Designing a nanobody against a deazaflavin-dependent oxidoreductase

The starting design is a nanobody that rests its CDR2 and CDR3 loops and part of its framework against a nitroreductase family deazaflavin-dependent oxidoreductase from the Terrabacteria group. Every structure and every verdict on binding here is computed, not measured.

Target: MFERLADRDFAYLTTTGRRTGKEHRIEIWFAVRDGRVYMLSGGGDRADWVRNLRKTPRVRLRIGTQTASAKARVLRAGTKEDELARQLLDGKYQGWHQGRRLSGWARNALPVAIELG

Starting design: DVQLVESGGGLVQPGGSLRLSCAASGFTSSIRIEGWFRQAPGKEREFIGSIFIRSGRIFYAVSEKGRFTISRDNSKNTLYLQMNSLRPEDTAVYYCAARVYLSGKIIWYWGQGTLVTVSS

Modelled complex:
């Protein structure tokens, strides 16, 4: 579904406010791989959108004109998927390619995976 | 052919200012990012900030303290970096770069760089 939209600059992620229950929408960088969407939180665990999705993993994702319900999960440090997410985002937005060290942004951020369904 | 050509580097005293320019040519798509990076001696290349050409949105690295401003003159296809309150640790080669999607692939283009030296 979102593979054809991988060249878009922004996704719009709607999370549920952890205290209010109200929707929170953000505009954010993203990358797509194998039916999954990845994002990096520069604010890490302190970002409201991350705190919200930790409590309520059901999120809504829009890329271009396509909107879908999805489940979010924070990736565990040191896993293959954690490293893939950093590489995808750094490559898409900051010029990383294989053989180079990731940018400080990509190394210090917290990756999140978004799965449709 | 795609080209990115930086200019404006030089020697400046601490507290001074410089404006770097990056003339872009040969791009056929407005769905691209243009940005500034720098590499100090013995250090890794560092992202400074970028502009999304289609939207005009500008993004700065978290580590920036508001001393640097990115702007673009679309009529001249020229990207600028205004650097104020310069410090010796800002000494680096400054690179202009662009990212495009072409035929389903991400491609990065890099300028050759312009040297900025901040020395008392």
């Amino acid at each position: 579904m979102f593979e054809r939209l991988a060249d878009r600059d922004f996704a719009y992620l709607t999370t549920t406010g952890r205290r209010t229950g109200k929707e929170h929408r953000i505009e954010i960088w993203f990358a797509v791989r194998d039916g999954r969407v990845y994002m990096l939180s520069g604010g890490g665990d302190r970002a409201d959108w991350v705190r919200n999705l930790r409590k309520t993993p059901r999120v809504r994702l829009r890329i271009g004109t396509q909107t879908a319900s999805a489940k979010a999960r924070v990736l565990r440090a040191g896993t293959k998927e954690d490293e893939l997410a950093r590489q995808l985002l750094d490559g898409k937005y900051q010029g990383w390619h294989q053989g180079r060290r990731l940018s400080g942004w990509a190394r210090n951020a917290l990756p999140v995976a978004i799965e449709l369904g | 052919d795609v080209q990115l050509v930086e200019s404006g580097g030089g020697l400046v005293q601490p507290g001074g200012s410089l404006r770097l320019s990056c003339a872009a040519s040969g791009f056929t798509s407005s769905i691209r990012i243009e940005g500034w990076f720098r590499q100090a001696p013995g250090k890794e290349r560092e992202f400074i900030g970028s502009i999304f050409i289609r939207s005009g949105r500008i993004f700065y690295a978290v580590s920036e303290k508001g001393r640097f401003t990115i702007s673009r003159d679309n009529s001249k296809n020229t990207l600028y970096l205004q650097m104020n309150s310069l410090r010796p640790e800002d000494t680096a080669v400054y690179y202009c770069a662009a990212r495009v999607y072409l035929s389903g692939k991400i491609i990065w283009y890099w300028g050759q760089g312009t040297l900025v030296t901040v020395s008392s």

Numbering runs sequentially along each chain, without an antibody scheme. In CDR2, Phe52 lies against the target's Asp9, Phe10 and Tyr93, Phe59 meets target Trp29, and Arg57 forms a salt bridge with target Glu27. In CDR3, Arg99 pairs with target Asp9 and, like Ile106, touches target Lys92. The binder's Tyr101 covers target Ala6 and Asp7, while its Trp108 lies along target Tyr93 to Gly95. From the framework, Phe37 and Phe47 meet target Gln94, and Glu44 pairs with target Arg101 and Arg107.

Problem 1. What do the binder substitutions R57D and Y101M do to the starting design?

Solution. The variant scores below it and cannot be placed reliably on the target. Asp57 puts a negative charge where arginine paired with target Glu27, and Met101 removes the ring covering target Ala6 and Asp7. Either could be responsible.

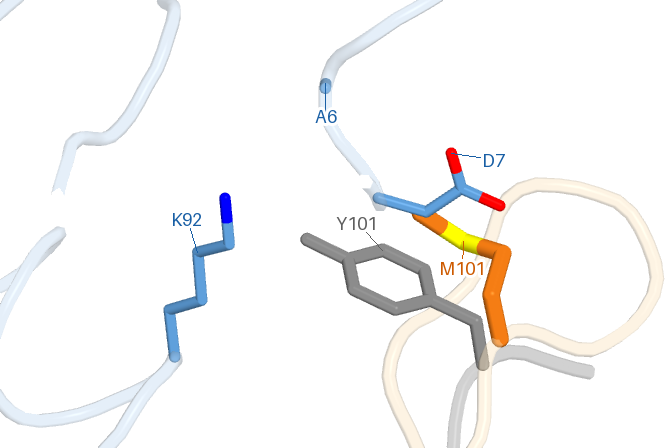
Y101M beside target Ala6, Asp7 and Lys92, with the old side chain gray, the new one orange and the target's residues blue. Here and below, any dashes link polar atoms that lie close in one sampled model; a bond that most other predictions lack is treated as absent in the text.

Problem 2. How does the starting design fare with T28I in CDR1 and L102R in CDR3?

Solution. It scores far above its former self, and both substitutions are carried forward. Neither position touches the target steadily, before or after, so their own contacts do not explain the gain. Elsewhere, binder Arg32 gains a salt bridge with target Asp7 and binder Arg57 settles against target Phe10, suggesting an indirect effect on the loops.

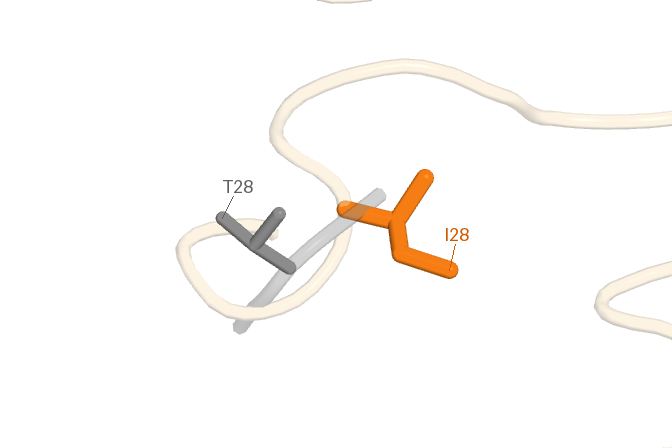
T28I, with no target residue near enough to be drawn.

Problem 3. What happens when F59M and W108F are added?

Solution. This trial scores far below the best design so far, and its pose is uncertain. Binder Phe59 lay against target Phe10 and Trp29, and binder Trp108 hydrogen-bonded to the backbone of target Gly91. Methionine has no ring and phenylalanine no indole NH, so both interactions may suffer.

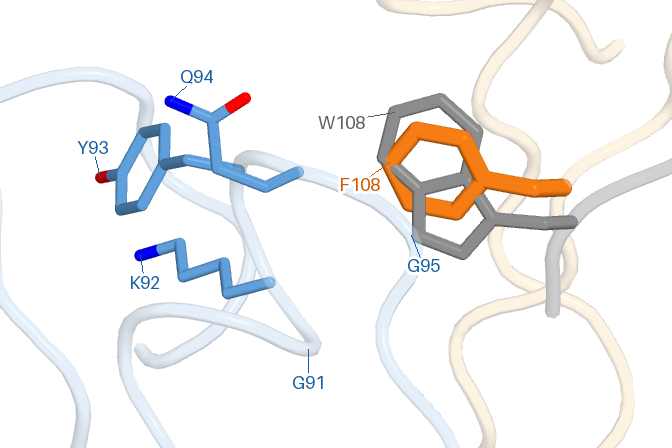
W108F beside target residues Gly91 to Gly95.

Problem 4. Where do F52Y and Y101Q leave the design?

Solution. They leave it scoring far below the best so far, with no dependable pose. Tyrosine's hydroxyl may crowd the spot that binder Phe52 fills among target Asp9, Phe10, Trp29 and Tyr93, while glutamine gives up a ring against target Asp7.

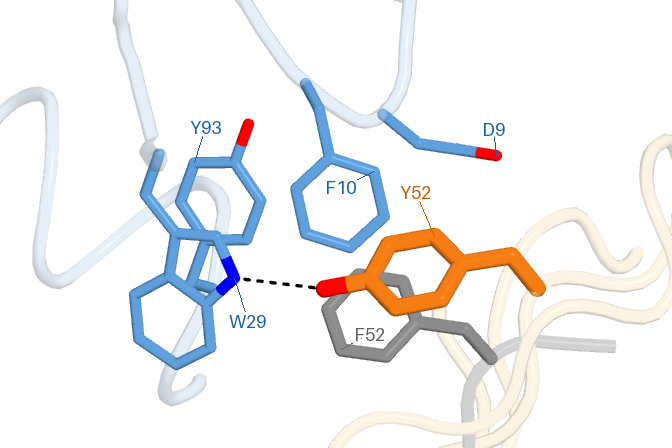
F52Y among target Asp9, Phe10, Trp29 and Tyr93.

Problem 5. What comes of S55A and R57K, both in CDR2?

Solution. The variant scores about level with the best design so far and is not kept. Binder Lys57 preserves the salt bridge to target Glu27 and the contact with target Phe10, so either positive side chain seems to serve. Binder Ala55, like the serine, only grazes the target.

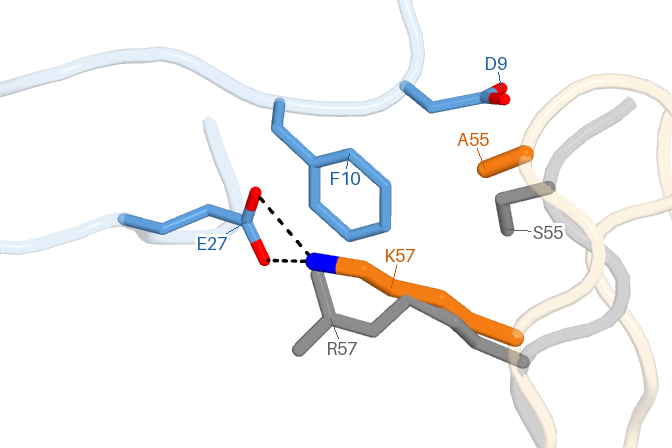
R57K and S55A near target Asp9, Phe10 and Glu27.

Problem 6. How do the CDR1 substitutions R32Y and I33Q turn out?

Solution. Together they score far below the best design so far. Binder Tyr32 touches target Asp7 but cannot keep the salt bridge, while binder Gln33 gains a hydrogen bond to the backbone of target Lys92. The nanobody also shifts, rearranging its framework contacts. The new bond apparently does not make up for these changes.

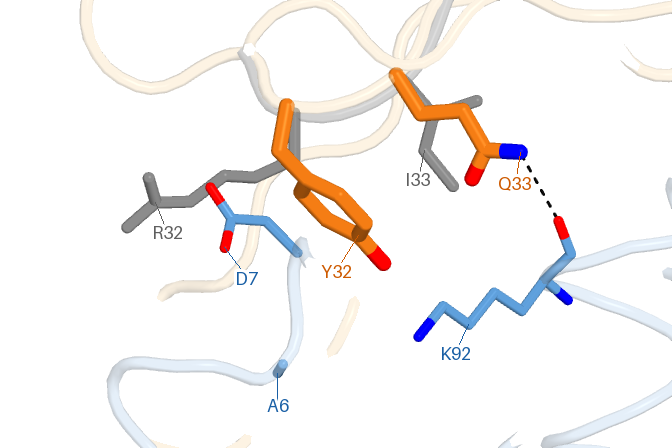
R32Y and I33Q near target Ala6, Asp7 and Lys92, with the old binder overlaid on the new pose.

Problem 7. What is the effect of F52L with R54Y?

Solution. The result scores far below the best design so far. Replacing binder Arg54 removes a positive charge near target Arg8, which in principle should help. But Leu52 keeps only target Asp9 of the ring's former partners, and binder Phe59 loses target Trp29. The lost aromatic packing probably dominates.

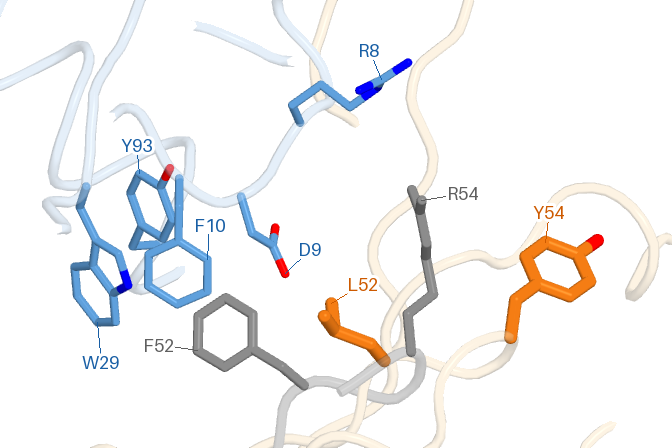
F52L and R54Y with target Arg8, Asp9, Phe10, Trp29 and Tyr93.

Problem 8. What if CDR3 takes Y101R and W108L?

Solution. It then scores far below the best design so far, and no trustworthy pose emerges. Both substitutions remove aromatic surface, one from target Asp7 and the other from target Tyr93 to Gly95. Leucine's side chain also cannot hydrogen-bond to target Gly91.

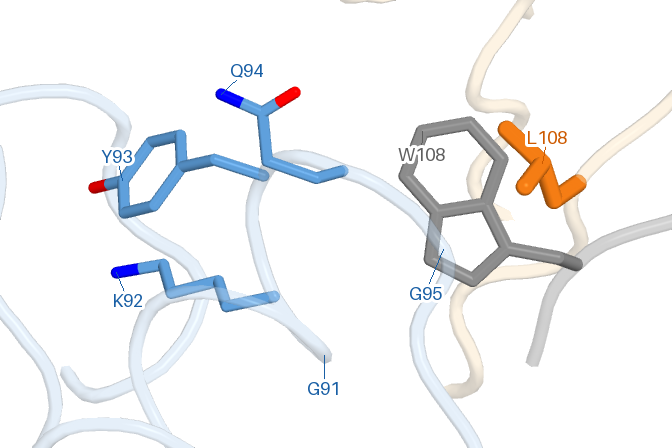
W108L beside target residues Gly91 to Gly95.

Problem 9. How does F52W combined with F59L compare?

Solution. This pair scores below the best design so far. Binder Leu59 still meets target Phe10 and Trp29. Binder Trp52 hydrogen-bonds to target Asp9 but loses its aromatic neighbours, perhaps because it is too large to sit among them. Some contacts form elsewhere, but binder Phe47 and Trp108 both come away from target Gln94.

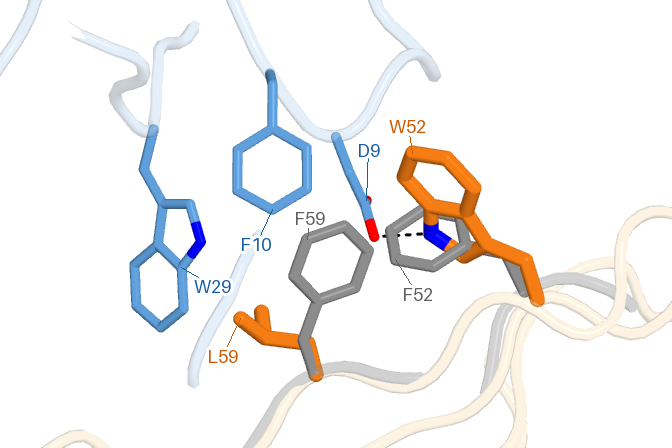
F52W and F59L near target Asp9, Phe10 and Trp29, with the old binder overlaid on the new pose.

Problem 10. What about F52K and F59I at those same positions?

Solution. The variant scores far below the best design so far. Binder Lys52 only brushes target Asp9, despite their opposite charges, and binder Ile59 holds target Phe10 but loses Trp29. This patch appears to reward hydrophobic coverage more than charge.

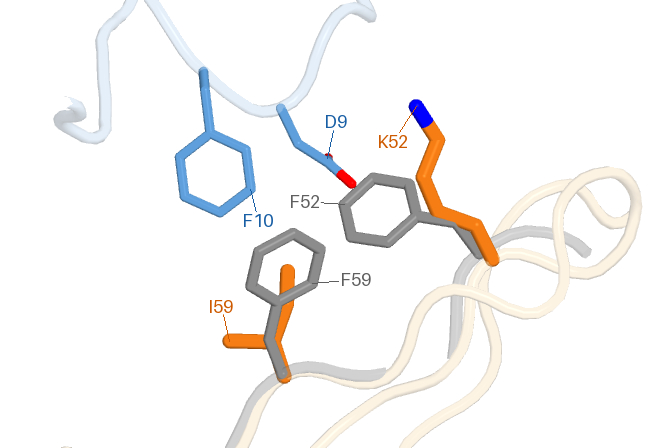
F52K and F59I near target Asp9 and Phe10, with the old binder overlaid on the new pose.

Problem 11. What follows from pairing F52Y with I106D?

Solution. A score far below the best design so far follows, with the pose unresolved. Binder Ile106 rested against target Lys92. Aspartate could in principle pair with that lysine, but it sacrifices nonpolar surface, and the hydroxyl on binder Tyr52 may carry its own cost.

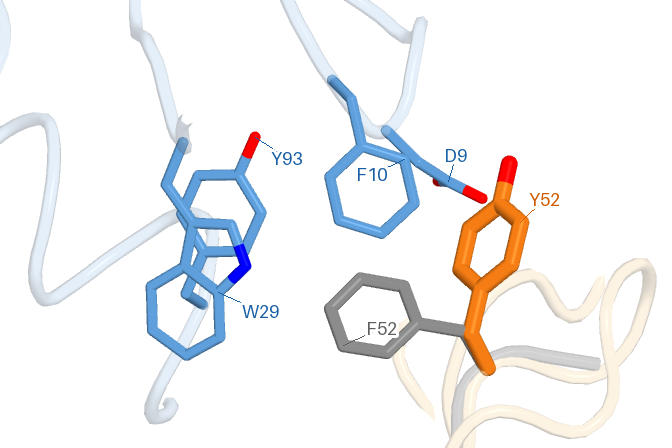
F52Y overlaid on the earlier pose, among target Asp9, Phe10, Trp29 and Tyr93.

Problem 12. How does the design respond to R57Q and W108H?

Solution. It scores far below the best so far, and its contacts cannot be assigned. Neutral glutamine cannot form the salt bridge to target Glu27, and histidine probably covers less of target Tyr93 to Gly95 than tryptophan does.

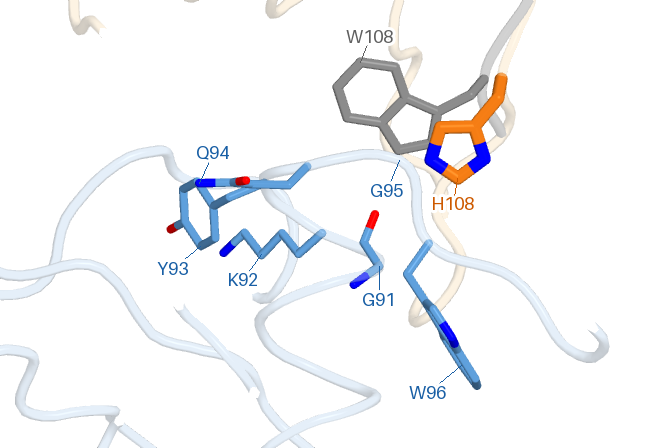
W108H overlaid on the earlier pose, beside target residues Gly91 to Trp96.

Problem 13. What do two tyrosines, R32Y and F52Y, bring?

Solution. They score far below the best design so far, and the charge that paired with target Asp7 is gone. As in the other F52Y trials, the pose is unreliable. That casts suspicion on the hydroxyl, although each trial includes a second substitution.

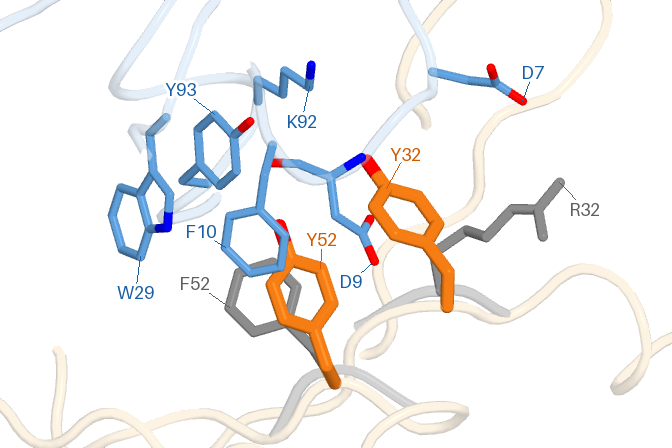
F52Y and R32Y overlaid on the earlier pose, near target Asp7, Asp9, Phe10, Trp29 and Tyr93.

Problem 14. Where does a variant with I106G and W108I land?

Solution. Its score falls far below the best design so far. Binder Gly106 has no side chain to lay on target Lys92, and binder Ile108 merely skims target His97. The nanobody shifts and its Arg57 loses the salt bridge to target Glu27, suggesting that CDR3 packing helps hold CDR2 in place.

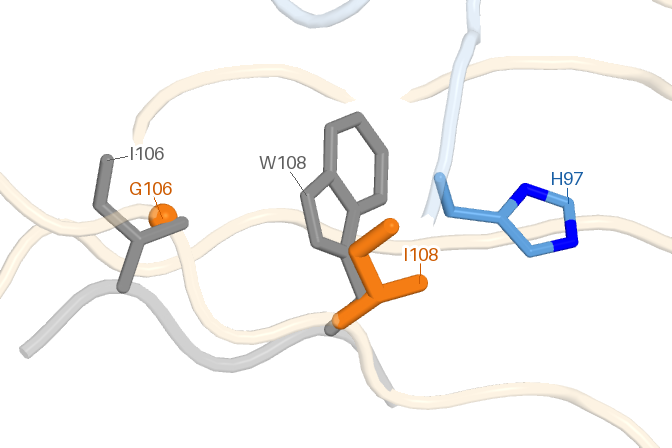
W108I and I106G with target His97, the old binder overlaid on the new pose.

Problem 15. What results from I33M and W108P?

Solution. This variant scores far below the best design so far and has no clear placement. Binder Ile33 made only light contact with target Lys92 and Tyr93, so the likelier cause is proline, which removes the broad indole and constrains the backbone.

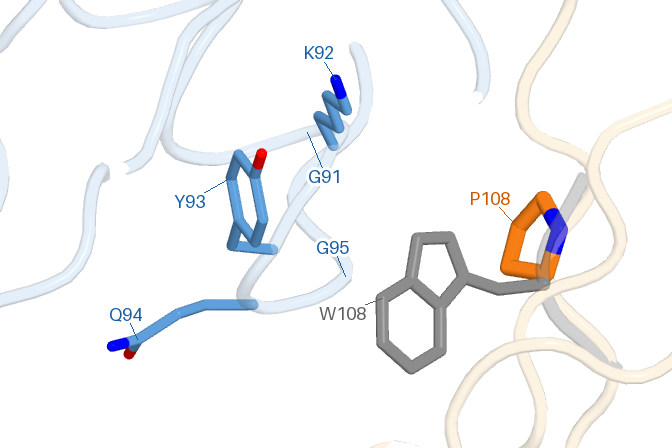
W108P overlaid on the earlier pose, beside target residues Gly91 to Gly95.

Problem 16. How do R32M and R57Y fare?

Solution. They score far below the best design so far, leaving the pose in doubt. The two arginines paired with target Asp7 and Glu27, and neither replacement is charged. Losing those salt bridges is a plausible explanation.

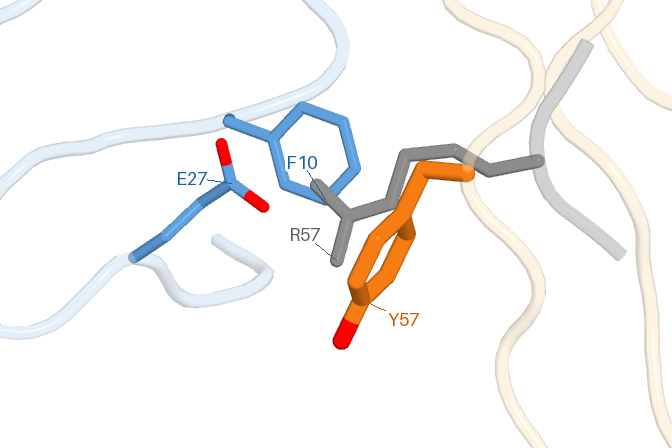
R57Y beside target Phe10 and Glu27.

Problem 17. What happens with F52K and W108Q?

Solution. The design scores far below the best so far, without a convincing pose. Flexible polar side chains replace two rings that both lay against target Tyr93, probably stripping away much of the central packing.

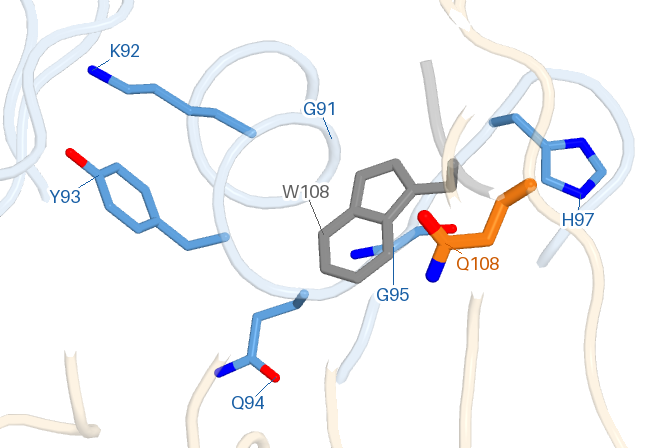
W108Q beside target residues Gly91 to Gly95 and His97.

Problem 18. What do E34M in CDR1 and R99Q in CDR3 do?

Solution. They score far above the best design so far, and both are kept. Binder Gln99 retains the hydrogen bond to the backbone of target Lys92, but gives up packing there and the salt bridge to target Asp9. Binder position 34 makes no steady contact either way, while binder Arg32 adds packing against target Asp7. These contacts hardly explain so large a gain. Removing two charges may make the surface cheaper to bury, but neither substitution can be credited alone.

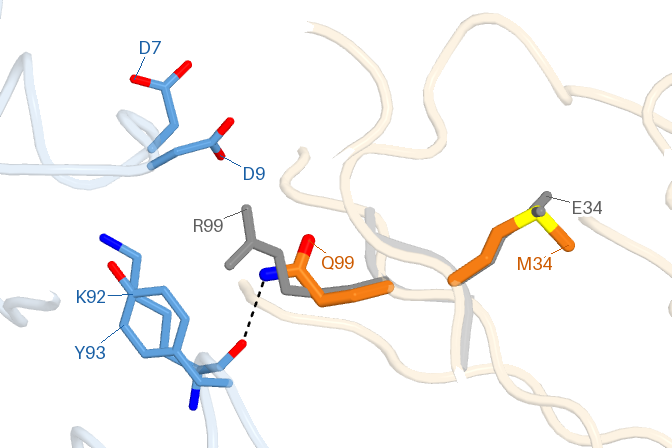
R99Q and E34M with target Asp7, Asp9, Lys92 and Tyr93.

Problem 19. How does this design take F59M and W108Q?

Solution. The variant scores far below the best design so far, and its position on the target is uncertain. The likely reason is the loss of rings against target Phe10 and Trp29 on one side and target Tyr93 to Gly95 on the other.

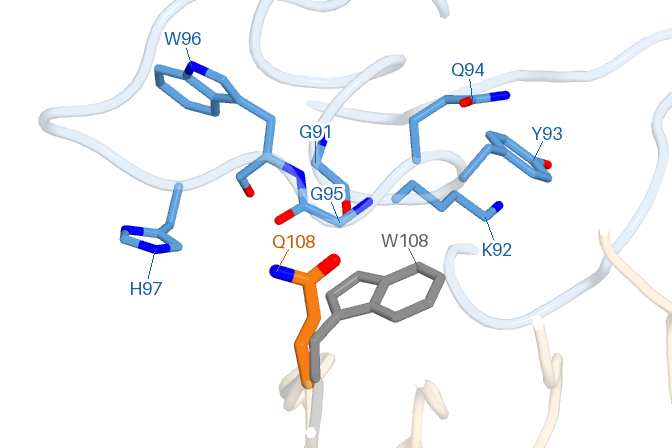
W108Q overlaid on the earlier pose, beside target residues Gly91 to His97.

The best design overall comes from trial 18 and carries T28I, E34M, R99Q and L102R. It scores far above the start, and its interface is predicted with confidence.

Final design: DVQLVESGGGLVQPGGSLRLSCAASGFISSIRIMGWFRQAPGKEREFIGSIFIRSGRIFYAVSEKGRFTISRDNSKNTLYLQMNSLRPEDTAVYYCAAQVYRSGKIIWYWGQGTLVTVSS

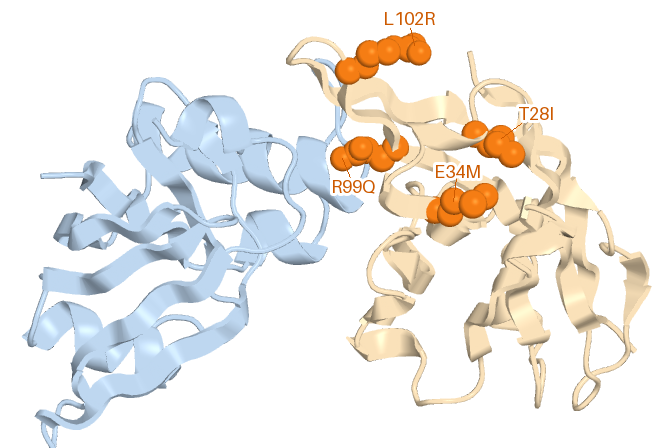
The final complex, with the target pale blue, the binder pale orange and the side chains that differ from the start as orange spheres.

Against this target, the predictions favor an aromatic centre: binder Phe52 and Phe59 against target Phe10 and Trp29, and binder Trp108 along target Tyr93 to Gly95, hydrogen-bonded to the backbone of target Gly91. Every variant that replaces one of these scores lower, even when the replacement is another ring. The same holds for the supporting packing of binder Tyr101 and Ile106, although paired substitutions leave each position's share uncertain.

Around that centre, the predictions favor positive side chains facing the target's acids: binder Arg32 for target Asp7, and arginine or lysine at binder position 57 for target Glu27. The framework contacts of Phe37, Glu44 and Phe47 remain in the final design but are untested. The favored changes are Gln99 with Met34 and Ile28 with Arg102, of which only Gln99 steadily touches the target. A designer following these predictions would avoid shrinking the central rings, making them polar or neutralizing positions 32 and 57, and would look for gains in the surrounding loop residues.